# Side chains at the interface: a minibinder for prophage PssSM-01

The target, a protein from the Pseudomonas prophage PssSM-01: MENKVVIKAEMSSEQASALLASLKSEYSAALNEHWYADTYRYVPEQDRHTAIVLKNPAMGAQRRLIGALTYSLKTAK

The starting minibinder, 82 residues long: SESEYERYFREFKLTREEMETFYRSFRRSRIRRARREGASEEEIRRLRRKIRRKRREVVRLYEKGKVEEVNFAEIAKILFSN

This is the structural model for those sequences.
């Protein structure tokens, strides 16, 4: 059995745009925080982004929401 | 579909202003780590010069392409390169 959480939420495009901007900022900051951490010291650079996201599930969720919001904002018009 | 969301995530772009915010955060984190590892003041000065060169490379993406937004992955690739 897959443990998935499905979220359906309606918001204005102004709210969606503001949330998207916030998620972009948060994801970028998290990537900066982890990139030079000892945890990933020996992970090759081409694999490190993926390793960071795998180790930090919140970043994975942010990544999916950024994608979903980008898509929805493109198609809403 | 899940594949479609990953495609749109790869189209995640930063305006020049968003890039500068990301850059400043990167610079702060990188220098803080270097100091924690015992870098000398001369090593910090060399690191700051390297980081400024990376910023100039990123700025060229905006200027040469005459674009208002650049893909996040391209910016990160430059900043995090050796």
């Amino acid at each position: 059995m897959e443990n998935k959480v499905v979220i359906k939420a309606e918001m204005s495009s102004e709210q969606a745009s503001a949330l998207l901007a916030s998620l972009k900022s948060e994801y970028s900051a998290a990537l900066n925080e982890h990139w030079y951490a000892d945890t990933y010291r020996y992970v090759p650079e081409q694999d490190r982004h993926t390793a960071i996201v795998l180790k930090n599930p919140a970043m994975g969720a942010q990544r999916r929401l950024i994608g979903a919001l980008t898509y929805s904002l493109k198609t809403a018009k | 579909s899940e594949s479609e969301y990953e495609r749109y995530f790869r189209e995640f772009k930063l305006t020049r202003e968003e890039m500068e915010t990301f850059y400043r955060s990167f610079r702060r984190s990188r220098i803080r780590r270097a100091r924690r590892e015992g870098a000398s003041e001369e090593e910090i000065r060399r690191l700051r010069r390297k980081i400024r060169r990376k910023r100039r490379e990123v700025v060229r993406l905006y200027e040469k392409g005459k674009v208002e937004e650049v893909n996040f992955a391209e910016i990160a690739k430059i900043l995090f390169s050796n």

The target site is mostly helical. It includes a stretch from Lys24 to Trp35, a loop carrying Tyr36 to Asp38, and another helical stretch from Arg63 to Lys74.

Every structure and outcome here is computed, and none is measured. Each mutant carries replacements in the binder and is compared with the parent, the best design so far.

## Arginine in place of Tyr8

Q: The starting binder has no reliably predicted position on the target. What does arginine in place of Tyr8, in helix 1, do?

A: The mutant scores below the parent. Its placement is also uncertain, so contacts cannot explain the difference.

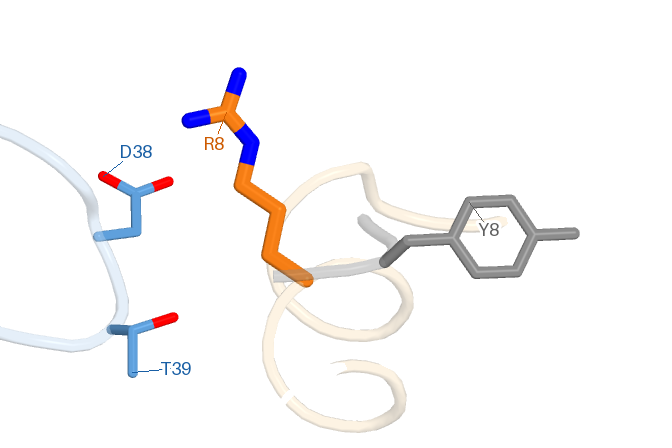
Arginine (orange) in place of Tyr8 (gray), with target Asp38 and Thr39 (blue) and the parent overlaid on the mutant's pose. In every panel, a dashed line is a polar contact in that particular model; some don't hold up in repeat predictions, and the text doesn't count them.

## Tryptophan in place of Glu6

Q: Binder Glu6, also in helix 1, has no dependable contacts to read. How does tryptophan fare there?

A: Predicted binding is weaker. The binder still lacks a settled position, leaving the cause open.

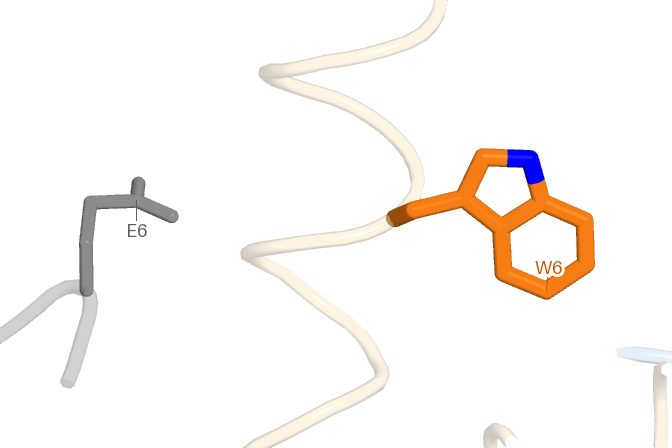
Tryptophan in place of Glu6, with the parent overlaid on the mutant's pose and no target residue nearby.

## Glycine in place of Tyr8, arginine in place of Glu37

Q: From the same parent, what follows from glycine in place of Tyr8 together with arginine in place of Glu37, in helix 2?

A: Predicted affinity rises sharply, and this mutant becomes the parent. The binder now has a defined position: Gly8 grazes target Gly67, Thr70 and Tyr71, while Arg37 forms a salt bridge with target Asp38. Losing bulk may let helix 1 approach, and reversing the charge may turn repulsion into attraction, but neither effect is isolated.

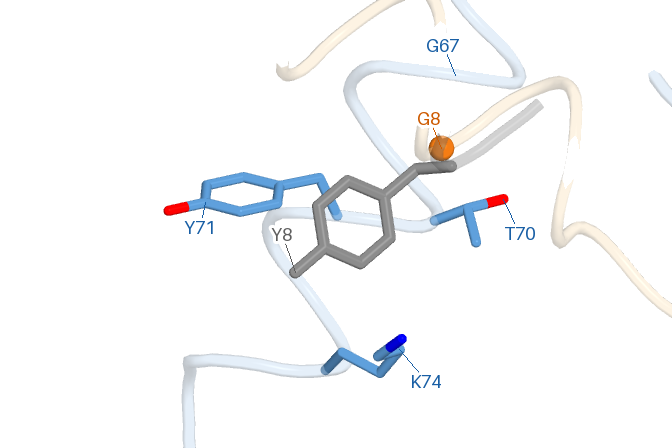
Glycine in place of Tyr8, with target Gly67, Thr70, Tyr71 and Lys74.

## Threonine in place of Phe22

Q: Binder Phe22, in helix 2, rests against target Ser28 and Asn32, with a backbone hydrogen bond to the latter. What happens with threonine here?

A: The mutant is predicted to bind far worse. Thr22 makes no lasting contact, and amid other shifts, binder Leu14 leaves target Lys24. Threonine is probably too short to cover the ring's patch.

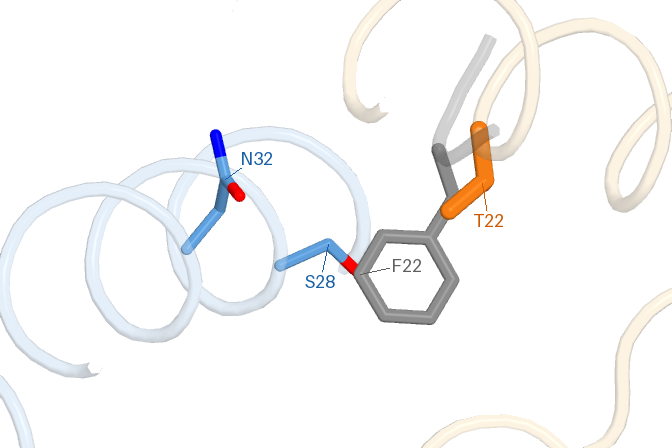
Threonine in place of Phe22, with target Ser28 and Asn32.

## Tyrosine in place of Lys13

Q: Binder Lys13 sits in a strand and hydrogen-bonds through its backbone to target Lys24. What does tyrosine in its place do?

A: It is predicted to diminish binding. The backbone bond survives, but helix 1 contacts shift, with binder Glu2 and Tyr5 losing target Arg64. The cost may therefore be indirect.

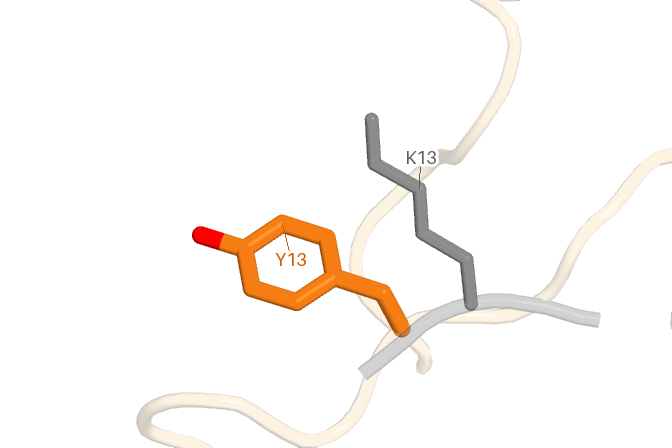
Tyrosine in place of Lys13, with no target residue close enough to show.

## Tyrosine in place of Gly8 and Phe80

Q: Binder Gly8 skims target Gly67, Thr70 and Tyr71, while Phe80, in helix 4, lies against target Leu31, Asn32, Trp35 and Tyr36. Suppose both become tyrosine?

A: Predicted affinity falls steeply, and the binder's placement becomes uncertain. Restored bulk at position 8 could obstruct the approach, or the hydroxyl at 80 could be awkward to bury. This pair cannot tell us which.

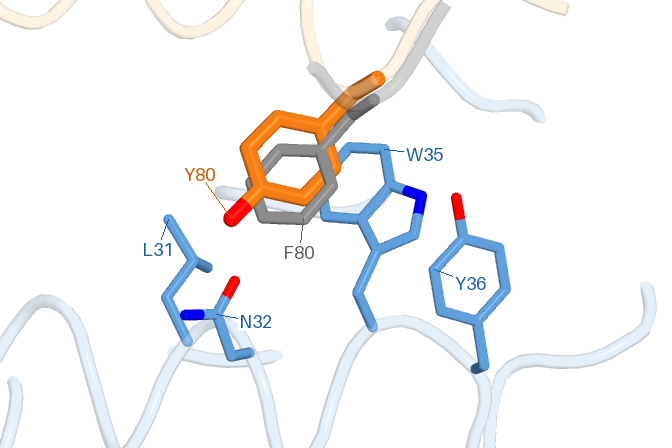
Tyrosine in place of Phe80, overlaid on the parent's pose, with target Leu31, Asn32, Trp35 and Tyr36.

## Lysine in place of Glu4, aspartate in place of Arg33

Q: In helix 1, binder Glu4 hydrogen-bonds to target Tyr71. In helix 2, Arg33 contacts target Tyr36 and pairs with Asp38. What if lysine and aspartate, respectively, reverse their charges?

A: The mutant scores far below the parent and has no trustworthy docking position. Aspartate may be repelled by target Asp38, though Lys4 could share the blame.

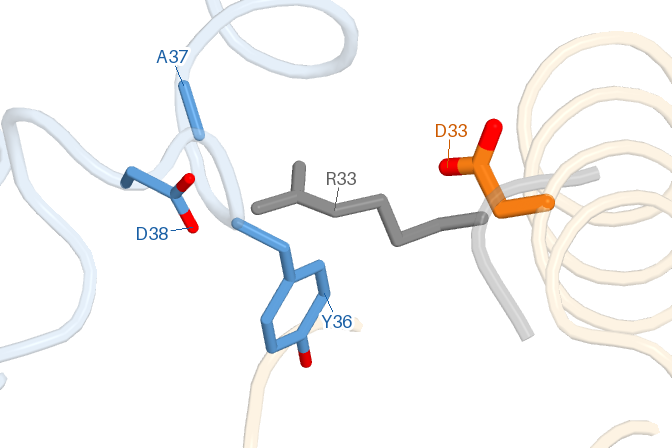
Aspartate in place of Arg33, with target Tyr36, Ala37 and Asp38.

## Valine in place of Phe26

Q: Binder Phe26, in helix 2, leans on target Tyr36. How does valine, also hydrophobic, compare?

A: Predicted binding is weaker. Val26 touches target Asn32 instead of Tyr36, suggesting that hydrophobicity without a ring's reach is insufficient here.

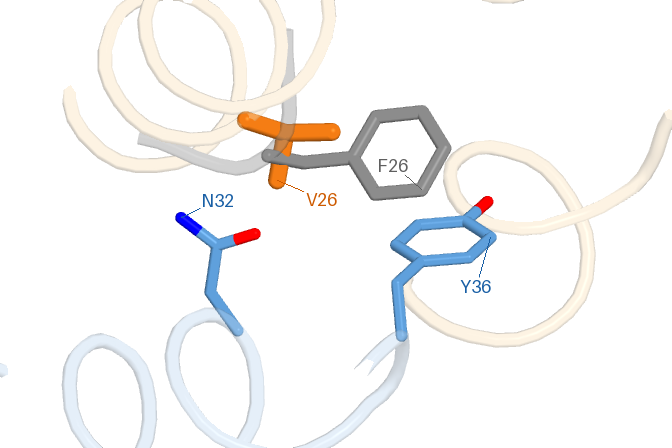
Valine in place of Phe26, with target Asn32 and Tyr36.

## Glutamate in place of Phe22, methionine in place of Phe80

Q: Binder Phe22 covers target Ser28 and Asn32, and Phe80 covers the patch around target Trp35. What comes of glutamate at 22 with methionine at 80?

A: Together they are predicted to diminish binding greatly. Glu22 hydrogen-bonds to target Ser28 but loses Asn32, while Met80 keeps target Leu31, Asn32 and Trp35 but loses Tyr36. Either missing ring could be responsible.

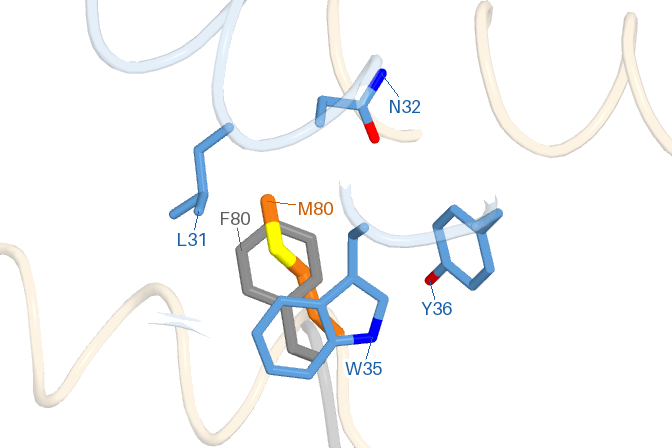
Methionine in place of Phe80, with target Leu31, Asn32, Trp35 and Tyr36.

## Asparagine in place of Tyr5, threonine in place of Phe80

Q: Binder Tyr5, in helix 1, lies against target Arg64 and Ala68. What about asparagine there, plus threonine in place of Phe80 beside target Trp35?

A: This mutant is predicted to bind much worse. Asn5 retains only target Ala68, and Thr80 only target Trp35. Both smaller side chains probably bury less surface, although their costs cannot be separated.

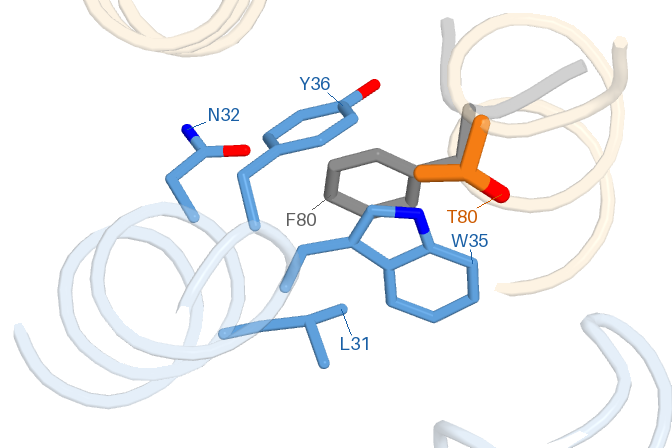
Threonine in place of Phe80, with target Leu31, Asn32, Trp35 and Tyr36.

## Methionine in place of Phe12

Q: From a loop, binder Phe12 touches target Lys24, Ile66 and Thr70. What does methionine in its place do?

A: It is predicted to boost binding, and the mutant becomes the parent. Met12 keeps target Lys24 and Ile66 but gives up Thr70. Its flexible chain may fit more comfortably, though the contacts alone do not explain the gain.

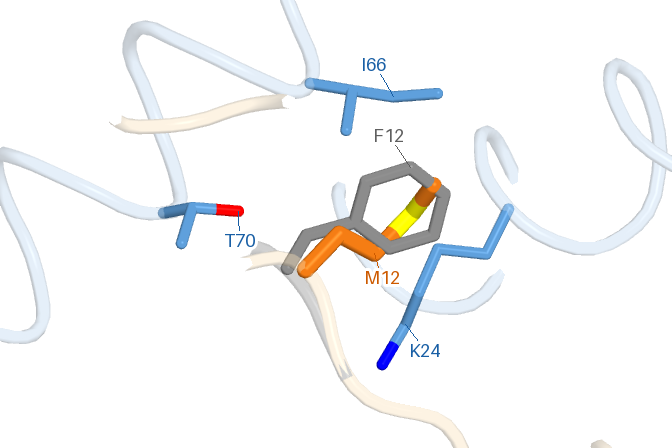
Methionine in place of Phe12, with target Lys24, Ile66 and Thr70.

## Glutamine in place of Tyr5, asparagine in place of Phe9

Q: Along helix 1, binder Tyr5 meets target Arg64 and Ala68, and Phe9 meets target Tyr27, His49, Arg63 and Ile66. How do glutamine at 5 and asparagine at 9 fare?

A: Predicted binding is far weaker, with no dependable placement. Polar amides probably cannot supply the rings' broad packing, but neither replacement is tested alone.

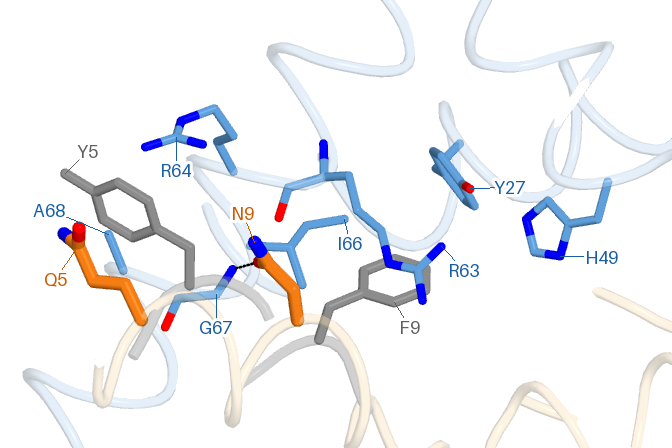
Glutamine in place of Tyr5 and asparagine in place of Phe9, with target residues including Tyr27, Arg63, Arg64 and Ile66.

## Valine in place of Phe22

Q: Return to binder Phe22, against target Ser28 and Asn32. What does valine, shaped like threonine but nonpolar, do here?

A: Predicted affinity falls a long way. Val22 reaches target Ser28 but not Asn32. Since threonine fares similarly, lost size and shape seem more important than polarity.

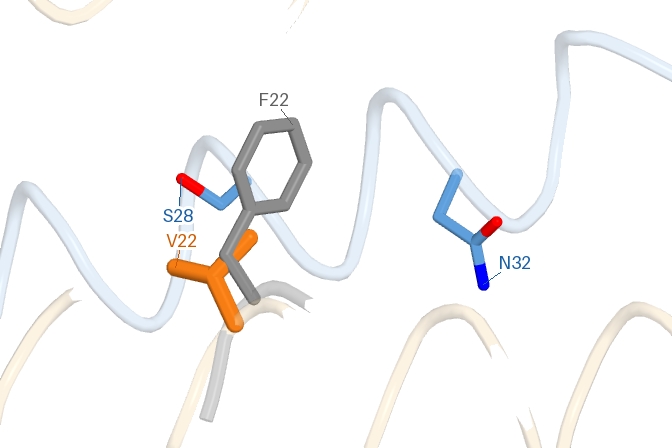
Valine in place of Phe22, with target Ser28 and Asn32.

## Histidine in place of Arg33

Q: In the current parent, binder Arg33 simply rests on target Tyr36. What happens with histidine in its place?

A: The mutant scores above the parent and succeeds it. His33 lies against target Tyr36 and Ala37 and hydrogen-bonds to the backbone of target Glu33. Binder Arg37 also gains a bond to the backbone of target Tyr36. A compact polar ring seems to suit the entrance to this loop.

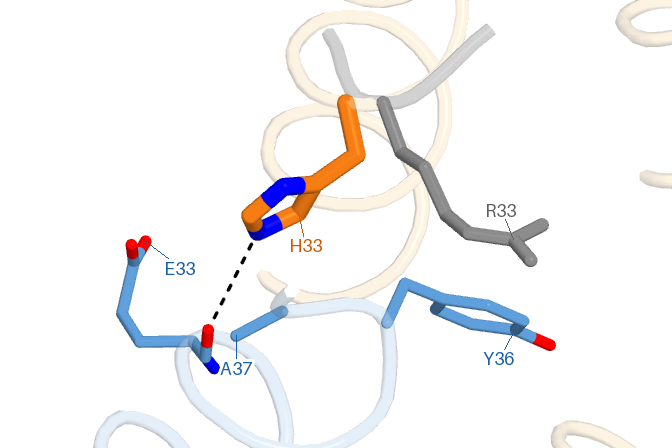
Histidine in place of Arg33, with target Glu33, Tyr36 and Ala37.

## Leucine in place of Phe72

Q: Binder Phe72, in helix 4, sits against target Tyr27, Ser28 and Leu31. How does leucine compare?

A: The mutant is predicted to bind far worse. Leu72 only brushes target Ser28, so this patch appears to need the longer, flatter ring.

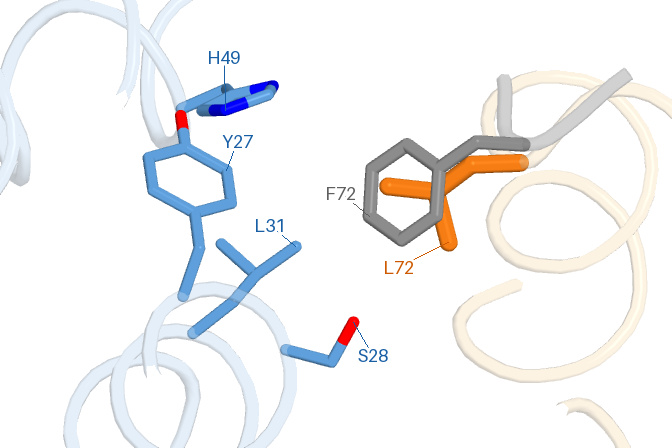
Leucine in place of Phe72, with target Tyr27, Ser28, Leu31 and His49.

## Leucine in place of Glu11

Q: Binder Glu11, in helix 1, forms a salt bridge with target Lys74. What if leucine takes its place?

A: Predicted binding is about the same, and the parent stays. Leu11 lies against target Lys74, perhaps trading charge pairing for comparable packing along the lysine's chain.

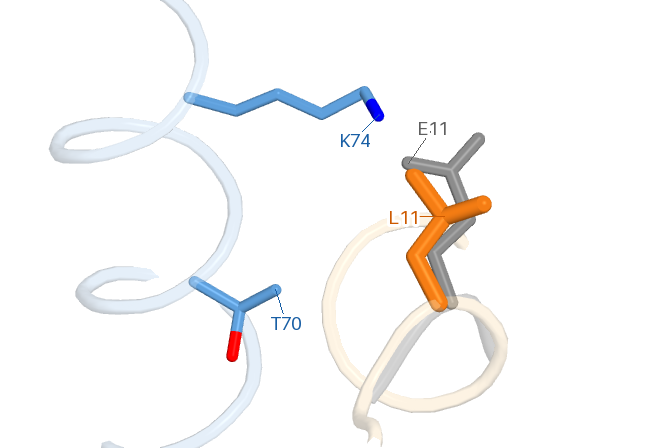
Leucine in place of Glu11, with target Thr70 and Lys74.

## Histidine in place of Phe26

Q: Binder Phe26 now touches target Asn32 and Tyr36. What does histidine do here?

A: The mutant scores roughly level with the parent, which is kept. His26 retains both contacts and hydrogen-bonds to target Asn32, while binder Ser29 loses its bond to target Glu33. Unlike valine, a polar ring apparently preserves the useful shape.

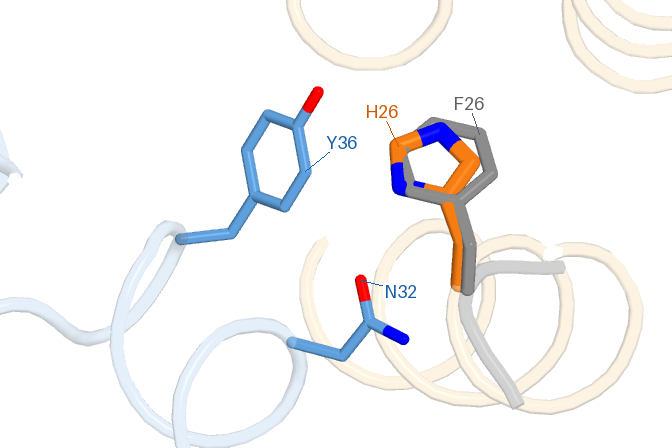
Histidine in place of Phe26, with target Asn32 and Tyr36.

## Leucine in place of Glu2, tyrosine in place of Phe26

Q: Binder Glu2, in helix 1, pairs with target Arg64. What follows from leucine there, plus tyrosine in place of Phe26 beside target Asn32 and Tyr36?

A: Predicted affinity hardly moves, so neither is carried forward. Leu2 scarcely reaches target Arg64, and Tyr26 keeps target Tyr36. The salt bridge may be dispensable, unless opposing effects cancel.

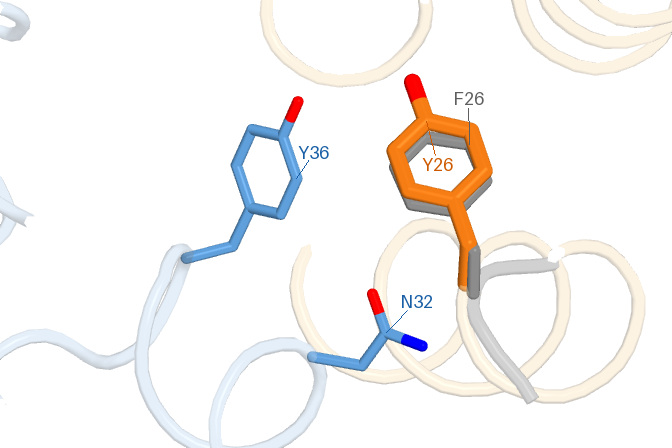
Tyrosine in place of Phe26, with target Asn32 and Tyr36.

## Histidine in place of Arg30

Q: Binder Arg30, in helix 2, also leans on target Tyr36. How does histidine fare in its place?

A: Predicted binding is essentially unchanged, and the parent stands. His30 still meets target Tyr36, though binder His33 loses its bond to the target backbone. Either side chain seems adequate for this packing.

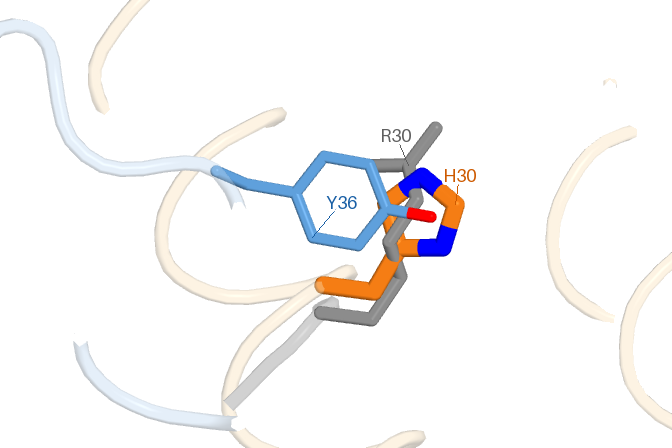
Histidine in place of Arg30, with target Tyr36.

## What the target wants

The best design scores far above the start, with glycine in place of Tyr8, methionine in place of Phe12, histidine in place of Arg33 and arginine in place of Glu37.

Its sequence: SESEYERGFREMKLTREEMETFYRSFRRSRIRHARRRGASEEEIRRLRRKIRRKRREVVRLYEKGKVEEVNFAEIAKILFSN

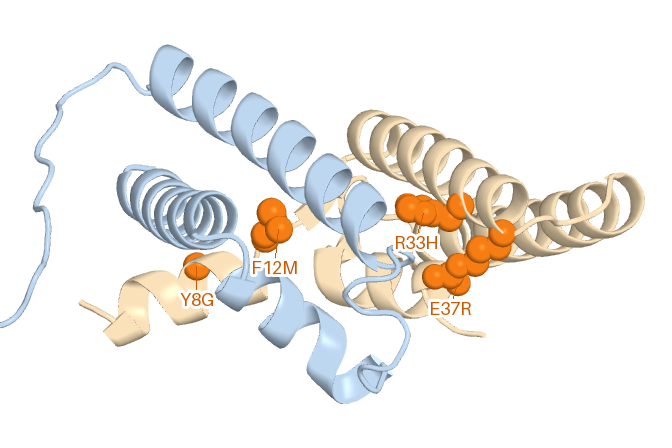
The final complex, with the target pale blue, the binder pale orange and side chains differing from the start as orange spheres.

The predictions favor broad aromatic packing against the target's helices. Single replacements support binder Phe22 and Phe72 most strongly, while the evidence for Tyr5, Phe9 and Phe80 comes only from paired changes. Binder position 26 favors a ring that reaches target Tyr36, whereas position 12 prefers methionine to phenylalanine.

Near the target's loop, the predictions favor histidine at binder position 33. Arginine at 37, facing target Asp38, is favored jointly with glycine at 8. Binder positions 2, 11 and 30 tolerate the replacements tried.

They disfavor small side chains in place of the main rings and tyrosine at binder position 13. Less certainly, they argue against bulk at position 8 and negative charge facing target Asp38.